Target, the NTP pyrophosphohydrolase MazG putative catalytic core domain-containing protein from Streptomyces: MISPEQWSTIRDLVAWLNAENGYSPDEISLRILKLSEEVGEAAQAWIGVRGQNPRKGVTHTTTDVADELCDVIVTAAVALASISDDPEEHLRAKLAKIASRPRTPETVTA

Starting antibody Fv, with heavy and light chains each numbered sequentially: VH: QVQLQESGPGLVAPSQSLSITCTVSGFSLTDYGVNWVRQPPGKGLEWLGMITDGGTLYYNSALKSRLSISKDNSKSQVFLKMNSLHTDDTARYYCARDQRWVIDYWGQGTTVTVSS VL: DIVLTQSPASLSASVGETVTITCRASGNAFASLAWYQQKQGKSPQLLVYYAKQLADGVPSRFSGSGSGTQYSLKINSLQPDDFGSYYCQHLNYPKTFGGGTKLEIK

The two are predicted to dock like this:
């Protein structure tokens, strides 16, 4: 779970973005869209770990991938805090719902 | 159309408890938080606490031991309770809507006088 | 807790002048700062949020600025309706208000 102190830091990041860019619907759309960019960077880092491009070879480490995944998490938290007054409670409730899901084959055939 | 209206006792004796009800309209308490702020006569504003749309509570640390904030989403009401009143608690009490941690709409306030 | 120190505590100015009110935070406020106007006998009204975003319906002659520990509210071309008290506020927990600035017209 993101700690209360970490949520306070995320609120500071949101306040800074709001100060610089505002928080119009267009700006909020861009904060959400930025997730696609960060996911792409995580994918690029993993391709670099695997050396899939034979001209480039291995270009990244698993530390690079972890850093990019952290950027995805922070970007998502900033976006959530931009549209919710209580992002911590929202995440808690969502995780509780996920934890209560059946893990049997009938959930696959719904 | 966003409105907040405070309703309180007016006059309260020292050592007793204060209860104020904030009735809101034009928005849902499941979508917005509410702050409580007071203003002693001729003085500045003091933040008392907040209840978020999700029900999370934040209190002014200096007053936390005497404060209780709660709400009833279905009645569109937010409640402030303050125990162990002193004459220094005489003030105009406001409830105010919170959006993204910004106080954007204020009630008209209700005056509470703490006197024997 | 972030302590906000407003200056000046009171200010007299003429219609048409430009005034600046300052708010100093005891630590980095990260632009989590709002400005309110309170006319005598009335509830406060939001002017500026996140340091420099103008609230809906507020005239463009009002502007906020600042970062870190130093923030300002500027009122260009002062109008008779602008007198009253002005408060800055730290938006993040714990929320705190500055001591206020009383603006009087000469």
């Amino acid at each position: 779970m993101i700690s209360p102190e970490q949520w306070s830091t995320i609120r500071d990041l949101v306040a800074w973005l709001n100060a610089e860019n505002g928080y119009s619907p267009d700006e909020i759309s861009l904060r959400i869209l930025k997730l696609s960019e960060e996911v792409g960077e995580a994918a690029q880092a993993w391709i670099g770990v695997r050396g899939q491009n034979p001209r480039k070879g291995v270009t990244h480490t698993t530390t690079d991938v972890a850093d990019e995944l952290c950027d995805v998490i922070v970007t998502a938290a900033v976006a959530l805090a931009s549209i919710s007054d209580d992002p911590e409670e929202h995440l808690r409730a969502k995780l509780a719902k996920i934890a209560s899901r059946p893990r049997t084959p009938e959930t696959v055939t719904a | 159309q966003v409105q907040l209206q405070e309703s309180g006792p007016g006059l309260v004796a020292p050592s007793q408890s204060l209860s104020i009800t904030c009735t809101v309209s034009g928005f849902s308490l499941t979508d917005y938080g509410v702050n409580w702020v007071r203003q002693p006569p001729g003085k500045g504003l003091e933040w008392l606490g907040m209840i978020t749309d999700g029900g999370t509570l934040y209190y002014n640390s200096a007053l936390k031991s005497r404060l209780s904030i709660s709400k009833d989403n279905s009645k569109s009401q937010v409640f402030l309770k303050m125990n162990s009143l002193h004459t220094d608690d005489t003030a105009r009490y406001y409830c105010a809507r919170d959006q993204r941690w910004v106080i954007d709409y204020w009630g008209q306030g209700t005056t509470v006088t703490v006197s024997s | 807790d972030i302590v906000l120190t407003q200056s000046p505590a009171s200010l007299s100015a003429s219609v048409g002048e430009t005034v600046t009110i300052t708010c100093r935070a005891s630590g980095n406020a990260f632009a989590s700062l709002a400005w309110y106007q309170q006319k005598q006998g009335k509830s406060p009204q939001l002017l500026v949020y996140y340091a420099k975003q103008l609230a809906d319906g507020v005239p463009s002659r009002f502007s906020g600025s600042g970062s870190g520990t130093q923030y300002s509210l500027k009122i260009n071309s002062l109008q008779p309706d602008d007198f009253g008290s002005y408060y800055c506020q730290h938006l993040n927990y714990p929320k705190t208000f500055g001591g206020g600035t009383k603006l009087e017209i000469k």

All structures and binding effects described here are computed predictions that await experimental testing.

## Trial 1

Light F30D is predicted to underperform the parent sequence, which at this point is the starting design. The phenylalanine, in CDR-L1, rests against target D12. The variant cannot be placed reliably on the target, so its contacts are unknown. A plausible reading is that a charged group is a poor replacement for nonpolar packing here, and aspartate may also repel target D12. Light F30 is retained.

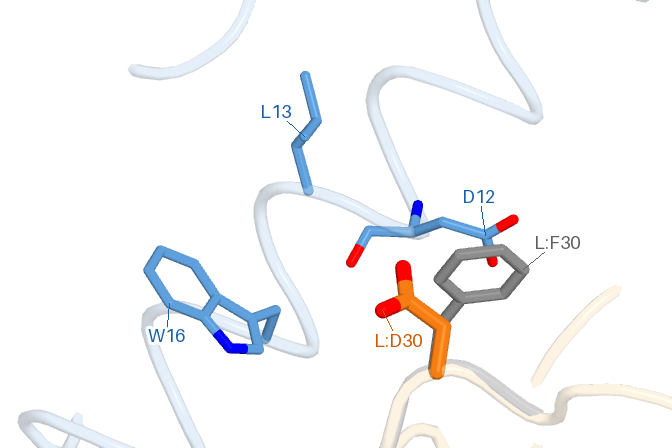
Light F30D is laid onto the parent's pose near target D12, L13 and W16, with the old side chain gray, the new one orange and target residues blue. In every panel, a dashed line is a polar contact in that particular model; only those that persist from model to model count as bonds in the text.

## Trial 2

Heavy T56S seems not to matter for predicted binding. Both threonine and serine at this CDR-H2 position hydrogen-bond to target D86, suggesting that the hydroxyl does the work and the methyl group is dispensable. Elsewhere, heavy R100 loses its salt bridge with target D85. The substitution is not carried forward.

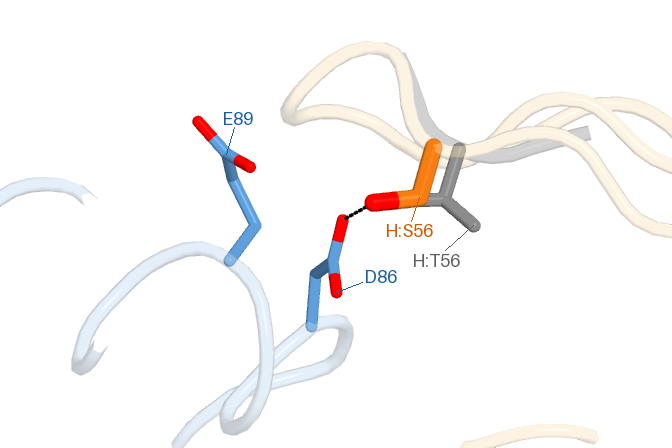
Heavy T56S is shown with target D86 and E89.

## Trial 3

Heavy D53Y is predicted to be affinity-neutral. The CDR-H2 aspartate lies close to two like charges, target D85 and D86. Tyrosine instead packs against both and hydrogen-bonds to target S84 and H90, while the backbone of heavy G54 gains a hydrogen bond to target D86. However, heavy R100 loses its contacts with target S82 and I83, which may offset the relief of repulsion. The parent sequence is unchanged.

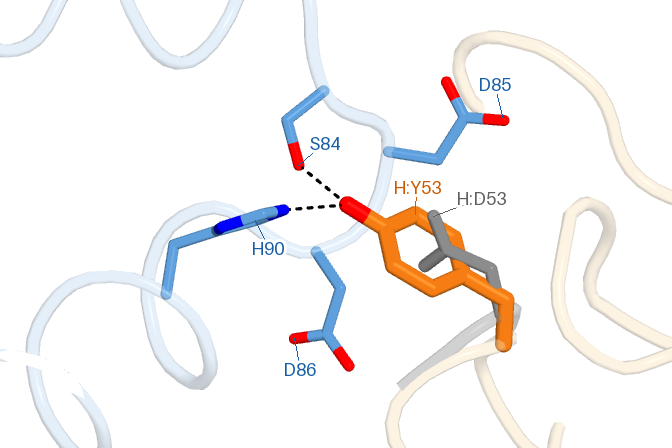
Heavy D53Y is shown with target S84, D85, D86 and H90.

## Trial 4

Light F30L/Y50I brings a decline in predicted affinity from the parent sequence. In the parent, light F30 touches target D12, and light Y50 in CDR-L2 lies across target A15, N18, A19 and Y23. The variant yields no dependable binding geometry. Smaller aliphatic side chains may cover this largely helical surface less well than the rings do, but the two effects cannot be separated. Neither substitution is kept.

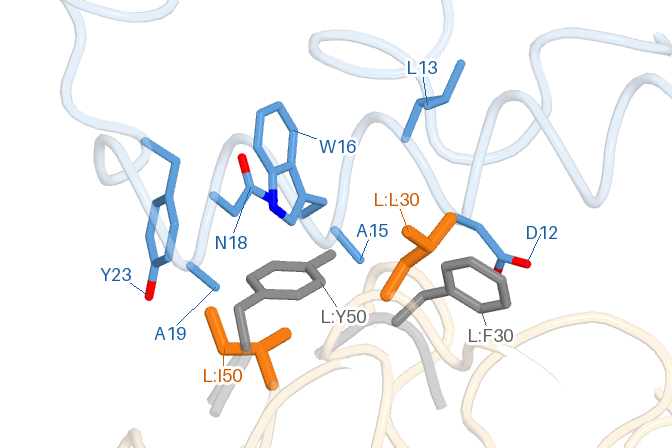
Light F30L/Y50I is shown with target D12, L13, A15, W16, N18, A19 and Y23.

## Trial 5

Heavy D53Y/light Q53H is predicted to outperform the parent sequence. Heavy Y53 again replaces a repulsive charge with packing against target D85 and D86, and it hydrogen-bonds to target S84. In CDR-L2, light H53 preserves the hydrogen bonds that glutamine makes to the backbone of target N18 and A19. Heavy R100 now leans on target Y23, giving up its contacts with target I83 and its salt bridge with target D85.

Because heavy D53Y alone is neutral, the gain appears to require light Q53H, either in itself or in combination. The histidine's contacts do not reveal why. Both substitutions enter the parent sequence.

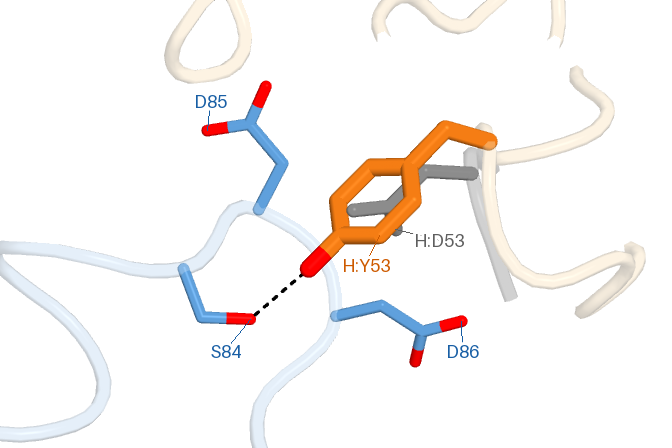
Heavy D53Y is shown with target S84, D85 and D86.

## Trial 6

Heavy G54L seems to help binding in the prediction. Having no side chain, this CDR-H2 glycine only grazes target D86 and E89, whereas leucine packs against both. Acidic side chains have nonpolar methylene groups behind their charged tips, and leucine probably benefits from filling the space beside them. Light Y50 also gains a hydrogen bond to target N18. The substitution is carried forward.

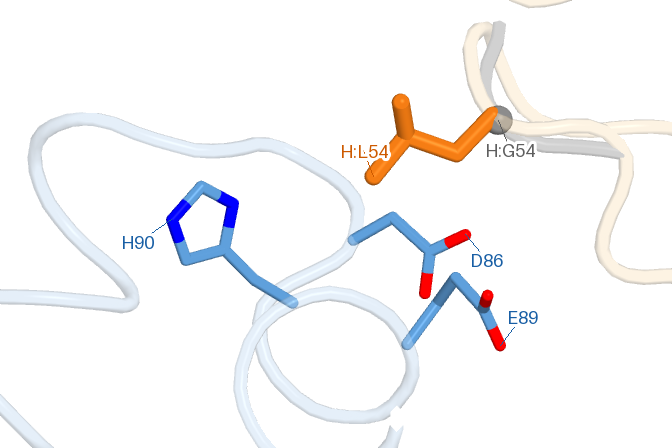
Heavy G54L is shown with target D86, E89 and H90.

## Trial 7

Light F30V is computed to be affinity-neutral. Valine maintains the packing against target D12 and also touches target W16. Nearby, light A31 meets target A15 and light S32 hydrogen-bonds to target D12, while light N92 loses a hydrogen bond to target S8. An aromatic ring therefore seems unnecessary at light position 30, where a compact hydrophobic residue serves about as well. The parent sequence keeps phenylalanine.

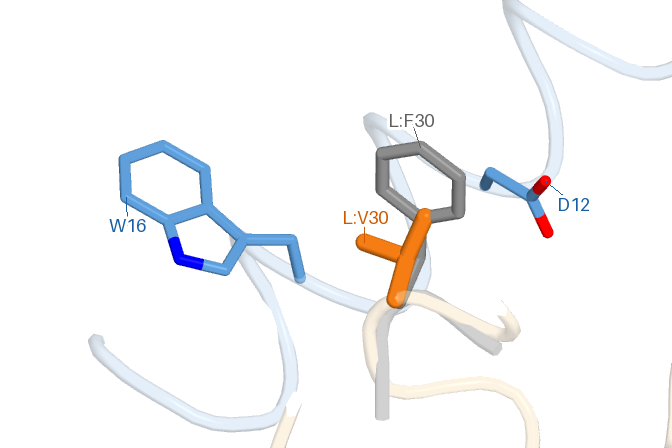
Light F30V is shown with target D12 and W16.

## Trial 8

Heavy D98K produces a steep decline in predicted affinity from the parent sequence. Locally the change looks attractive: this CDR-H3 aspartate sits near the like charge of target D85, and lysine forms a salt bridge with that residue, packs against it and hydrogen-bonds to its backbone.

Elsewhere, however, heavy W101 loses its own hydrogen bond to the target D85 backbone, light Y49 loses one to target Y23, and light K52 loses its salt bridge with target E20. Accommodating the longer side chain may unsettle the wider interface at a cost exceeding the value of the new charge pair. Heavy D98 stays.

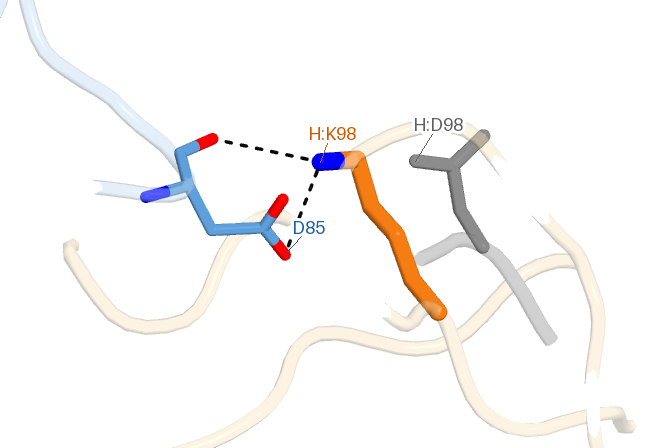
Heavy D98K is shown with target D85.

## Trial 9

Light F30L/Y50N is predicted to underperform the parent sequence by a wide margin. Leucine preserves the contact that phenylalanine makes with target D12. Asparagine, in contrast, touches only target A19, forfeiting the tyrosine's packing against target A15, N18 and Y23 and its hydrogen bond to N18. This shrunken footprint is a likely contributor, although neither substitution is tested alone. Both are discarded.

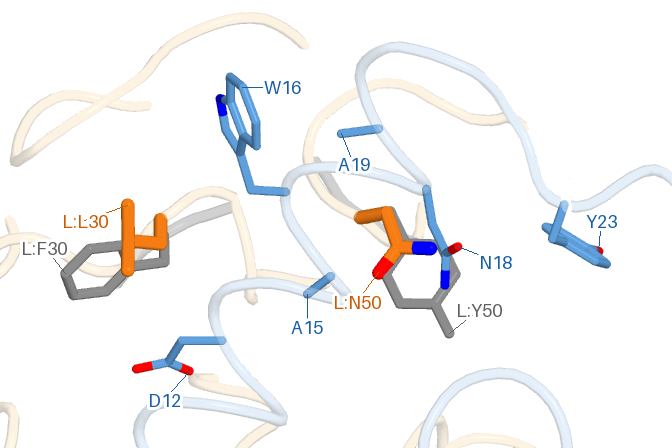
Light F30L/Y50N is shown with target D12, A15, W16, N18, A19 and Y23.

## Trial 10

Heavy Y53V/light Y50D seems to hurt predicted binding severely. The pair removes one tyrosine from the target loop at S84 to D86 and another from the target patch spanning A15 to Y23. No trustworthy complex emerges, so any explanation rests on chemistry. Valine cannot supply the side-chain hydrogen bond to target S84, and aspartate would put a short, charged group where a ring covers target alanines. The parent sequence retains both tyrosines.

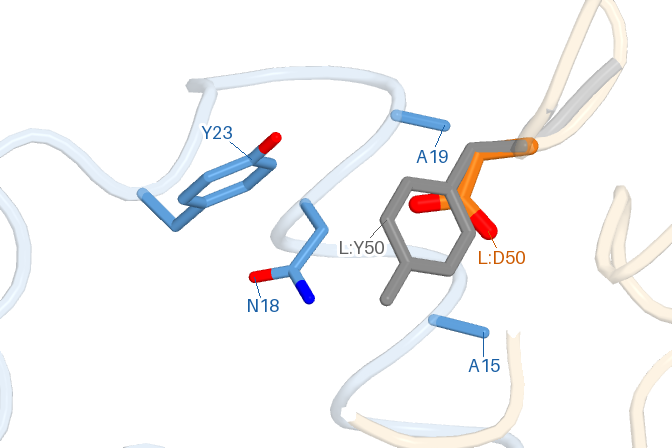
Light Y50D is laid onto the parent's pose near target A15, N18, A19 and Y23.

## Trial 11

Heavy W101E/light F30M is predicted to be strongly affinity-reducing. In the parent, heavy W101 in CDR-H3 lies against target R11 and hydrogen-bonds to the target D85 backbone, while light F30 contacts target D12. The variant's position on the target is uncertain. Glutamate could in principle pair with the arginine, but it removes a broad ring and adds negative charge near target D85. The methionine's share of the loss is unknown, and neither substitution is adopted.

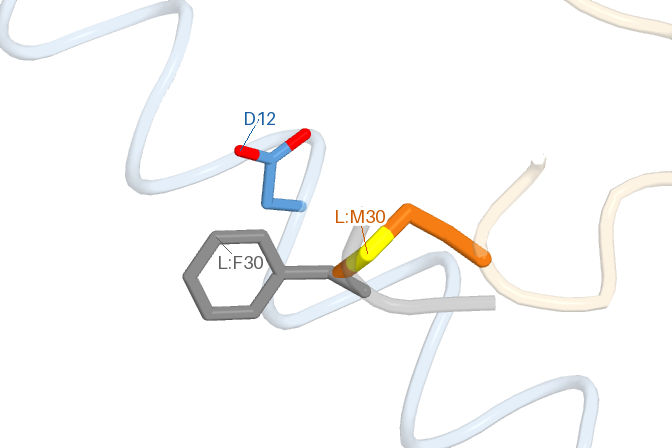
Light F30M is shown with target D12.

## Trial 12

Light F30R gives a large decline in computed affinity from the parent sequence. Since phenylalanine sits against target D12, arginine might be expected to form a salt bridge there, yet the variant has no credible bound arrangement. With aspartate also unfavorable and valine tolerated, the position appears to prefer a nonpolar side chain to a charge of either sign. Light F30 remains.

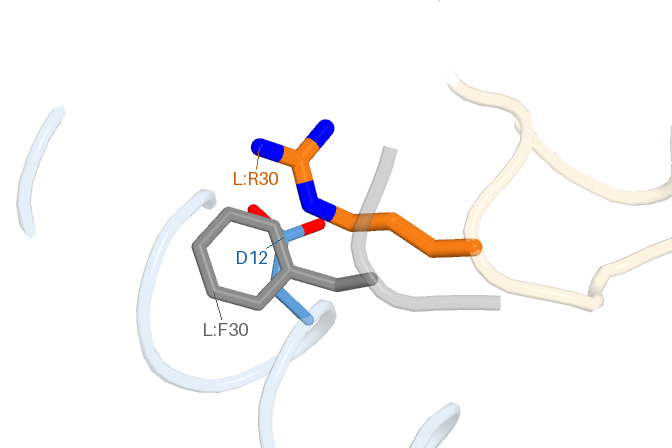
Light F30R is shown with target D12.

## Trial 13

Heavy R100S/light Y50I is predicted to underperform the parent sequence greatly. Heavy R100, in CDR-H3, and light Y50 both pack against target Y23 in the parent. The arginine also hydrogen-bonds through its backbone to target D85, and the tyrosine covers target A15, N18 and A19. The variant's contacts cannot be assigned with confidence. Shortening both side chains may leave target Y23 poorly supported, though their individual roles are unresolved. The parent sequence stands.

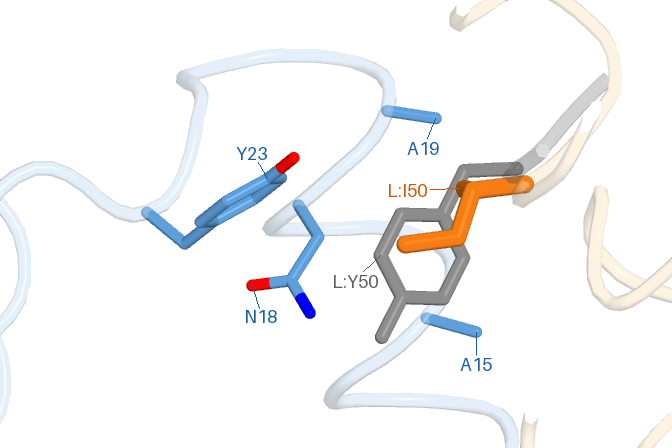
Light Y50I is shown with target A15, N18, A19 and Y23.

## Trial 14

Heavy W101Y seems to help modelled binding. Tyrosine keeps an aromatic ring against target R11, a favorable type of partner for arginine, but lacks the tryptophan's hydrogen bond to the target D85 backbone. Light Y93 in CDR-L3 now also packs against target R11, and light F30 forms a backbone-to-backbone hydrogen bond with target W16. Light Y49 and Y50 lose their hydrogen bonds to target Y23 and N18, respectively. The smaller ring may let the light chain settle more favorably against the target helix. The substitution joins the parent sequence.

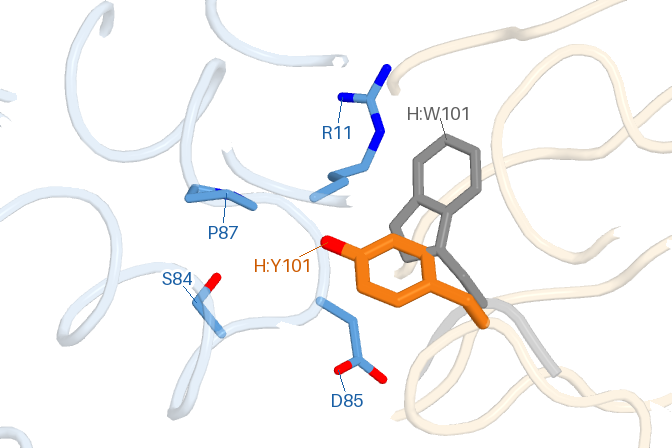
Heavy W101Y is shown with target R11, S84, D85 and P87.

## Trial 15

Heavy T56W/light F30H is computed to be sharply affinity-reducing. In the parent, heavy T56 hydrogen-bonds to target D86, and light F30 contacts target D12 and the W16 backbone. No reliable structure is available for the variant complex. Tryptophan removes the hydroxyl shared by threonine and serine and may crowd the target loop, while histidine adds polarity where nonpolar residues seem preferred. Either or both could be responsible, and neither is retained.

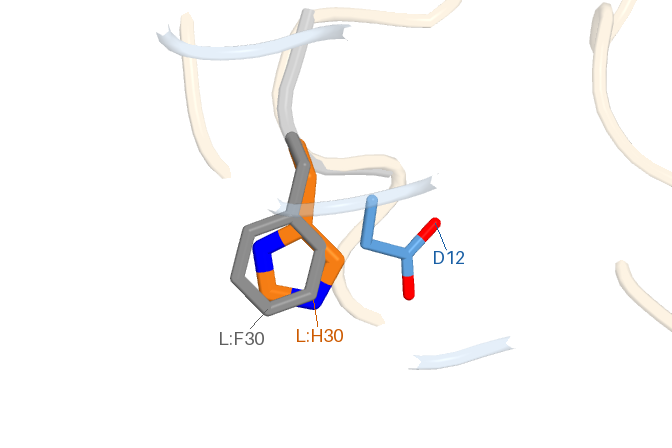
Light F30H is laid onto the parent's pose near target D12.

## Trial 16

Heavy Y53H shows no appreciable departure from the parent sequence in predicted affinity. Histidine packs against target D85 and D86 as tyrosine does, but makes no hydrogen bond to target S84. That bond thus appears dispensable when a ring still covers the acidic pair. Heavy Y53 is kept.

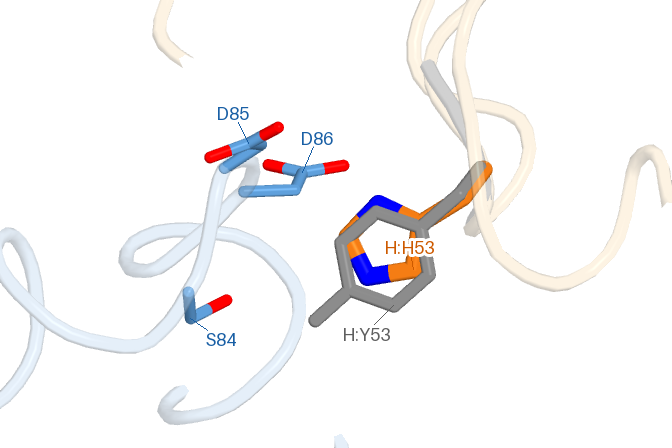
Heavy Y53H is shown with target S84, D85 and D86.

## Resulting design and target preferences

The best design carries heavy D53Y/G54L/W101Y and light Q53H. It is predicted to bind far better than the starting design, with moderate confidence in the modelled interface.

Final sequence: VH: QVQLQESGPGLVAPSQSLSITCTVSGFSLTDYGVNWVRQPPGKGLEWLGMITYLGTLYYNSALKSRLSISKDNSKSQVFLKMNSLHTDDTARYYCARDQRYVIDYWGQGTTVTVSS VL: DIVLTQSPASLSASVGETVTITCRASGNAFASLAWYQQKQGKSPQLLVYYAKHLADGVPSRFSGSGSGTQYSLKINSLQPDDFGSYYCQHLNYPKTFGGGTKLEIK

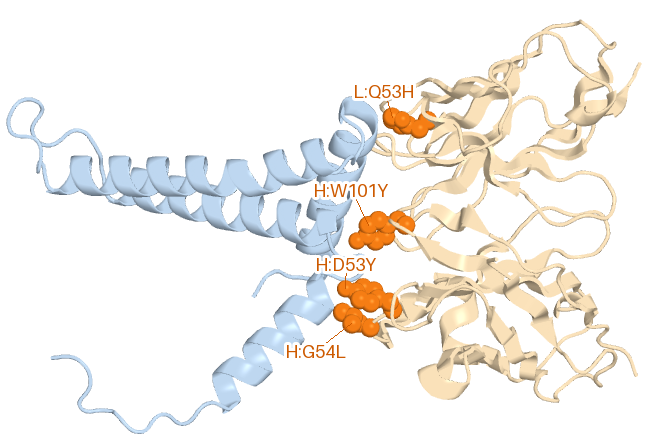
The whole final complex is shown with the target pale blue, the binder pale orange and side chains that differ from the start as orange spheres.

At the acidic target surface around D85, D86 and E89, the predictions favor uncharged packing and hydrogen bonding from CDR-H2. This means a ring at heavy 53 (tyrosine or histidine), leucine rather than glycine at heavy 54, and a small hydroxyl-bearing residue at heavy 56. Against target R11, they favor an aromatic residue at heavy 101, with tyrosine ahead of tryptophan.

Along the target stretch from D12 to Y23, they favor phenylalanine or valine at light 30, and histidine at light 53 when heavy Y53 is present. They also support keeping light Y50 and heavy R100, although that evidence comes only from paired substitutions. Heavy T52, light K52 and light N92 supply further polar contacts, and light Y49 packs against target Y23, but these positions are untested.

The changes to avoid, on these predictions, are a charge at light 30, lysine at heavy 98 and, more tentatively, bulk at heavy 56 or loss of the ring at light 50 or heavy 101. Although this target surface is rich in charged residues, every variant that introduces an opposite charge beside one is predicted to bind much worse, and the predicted gains come from well-fitting, largely uncharged side chains.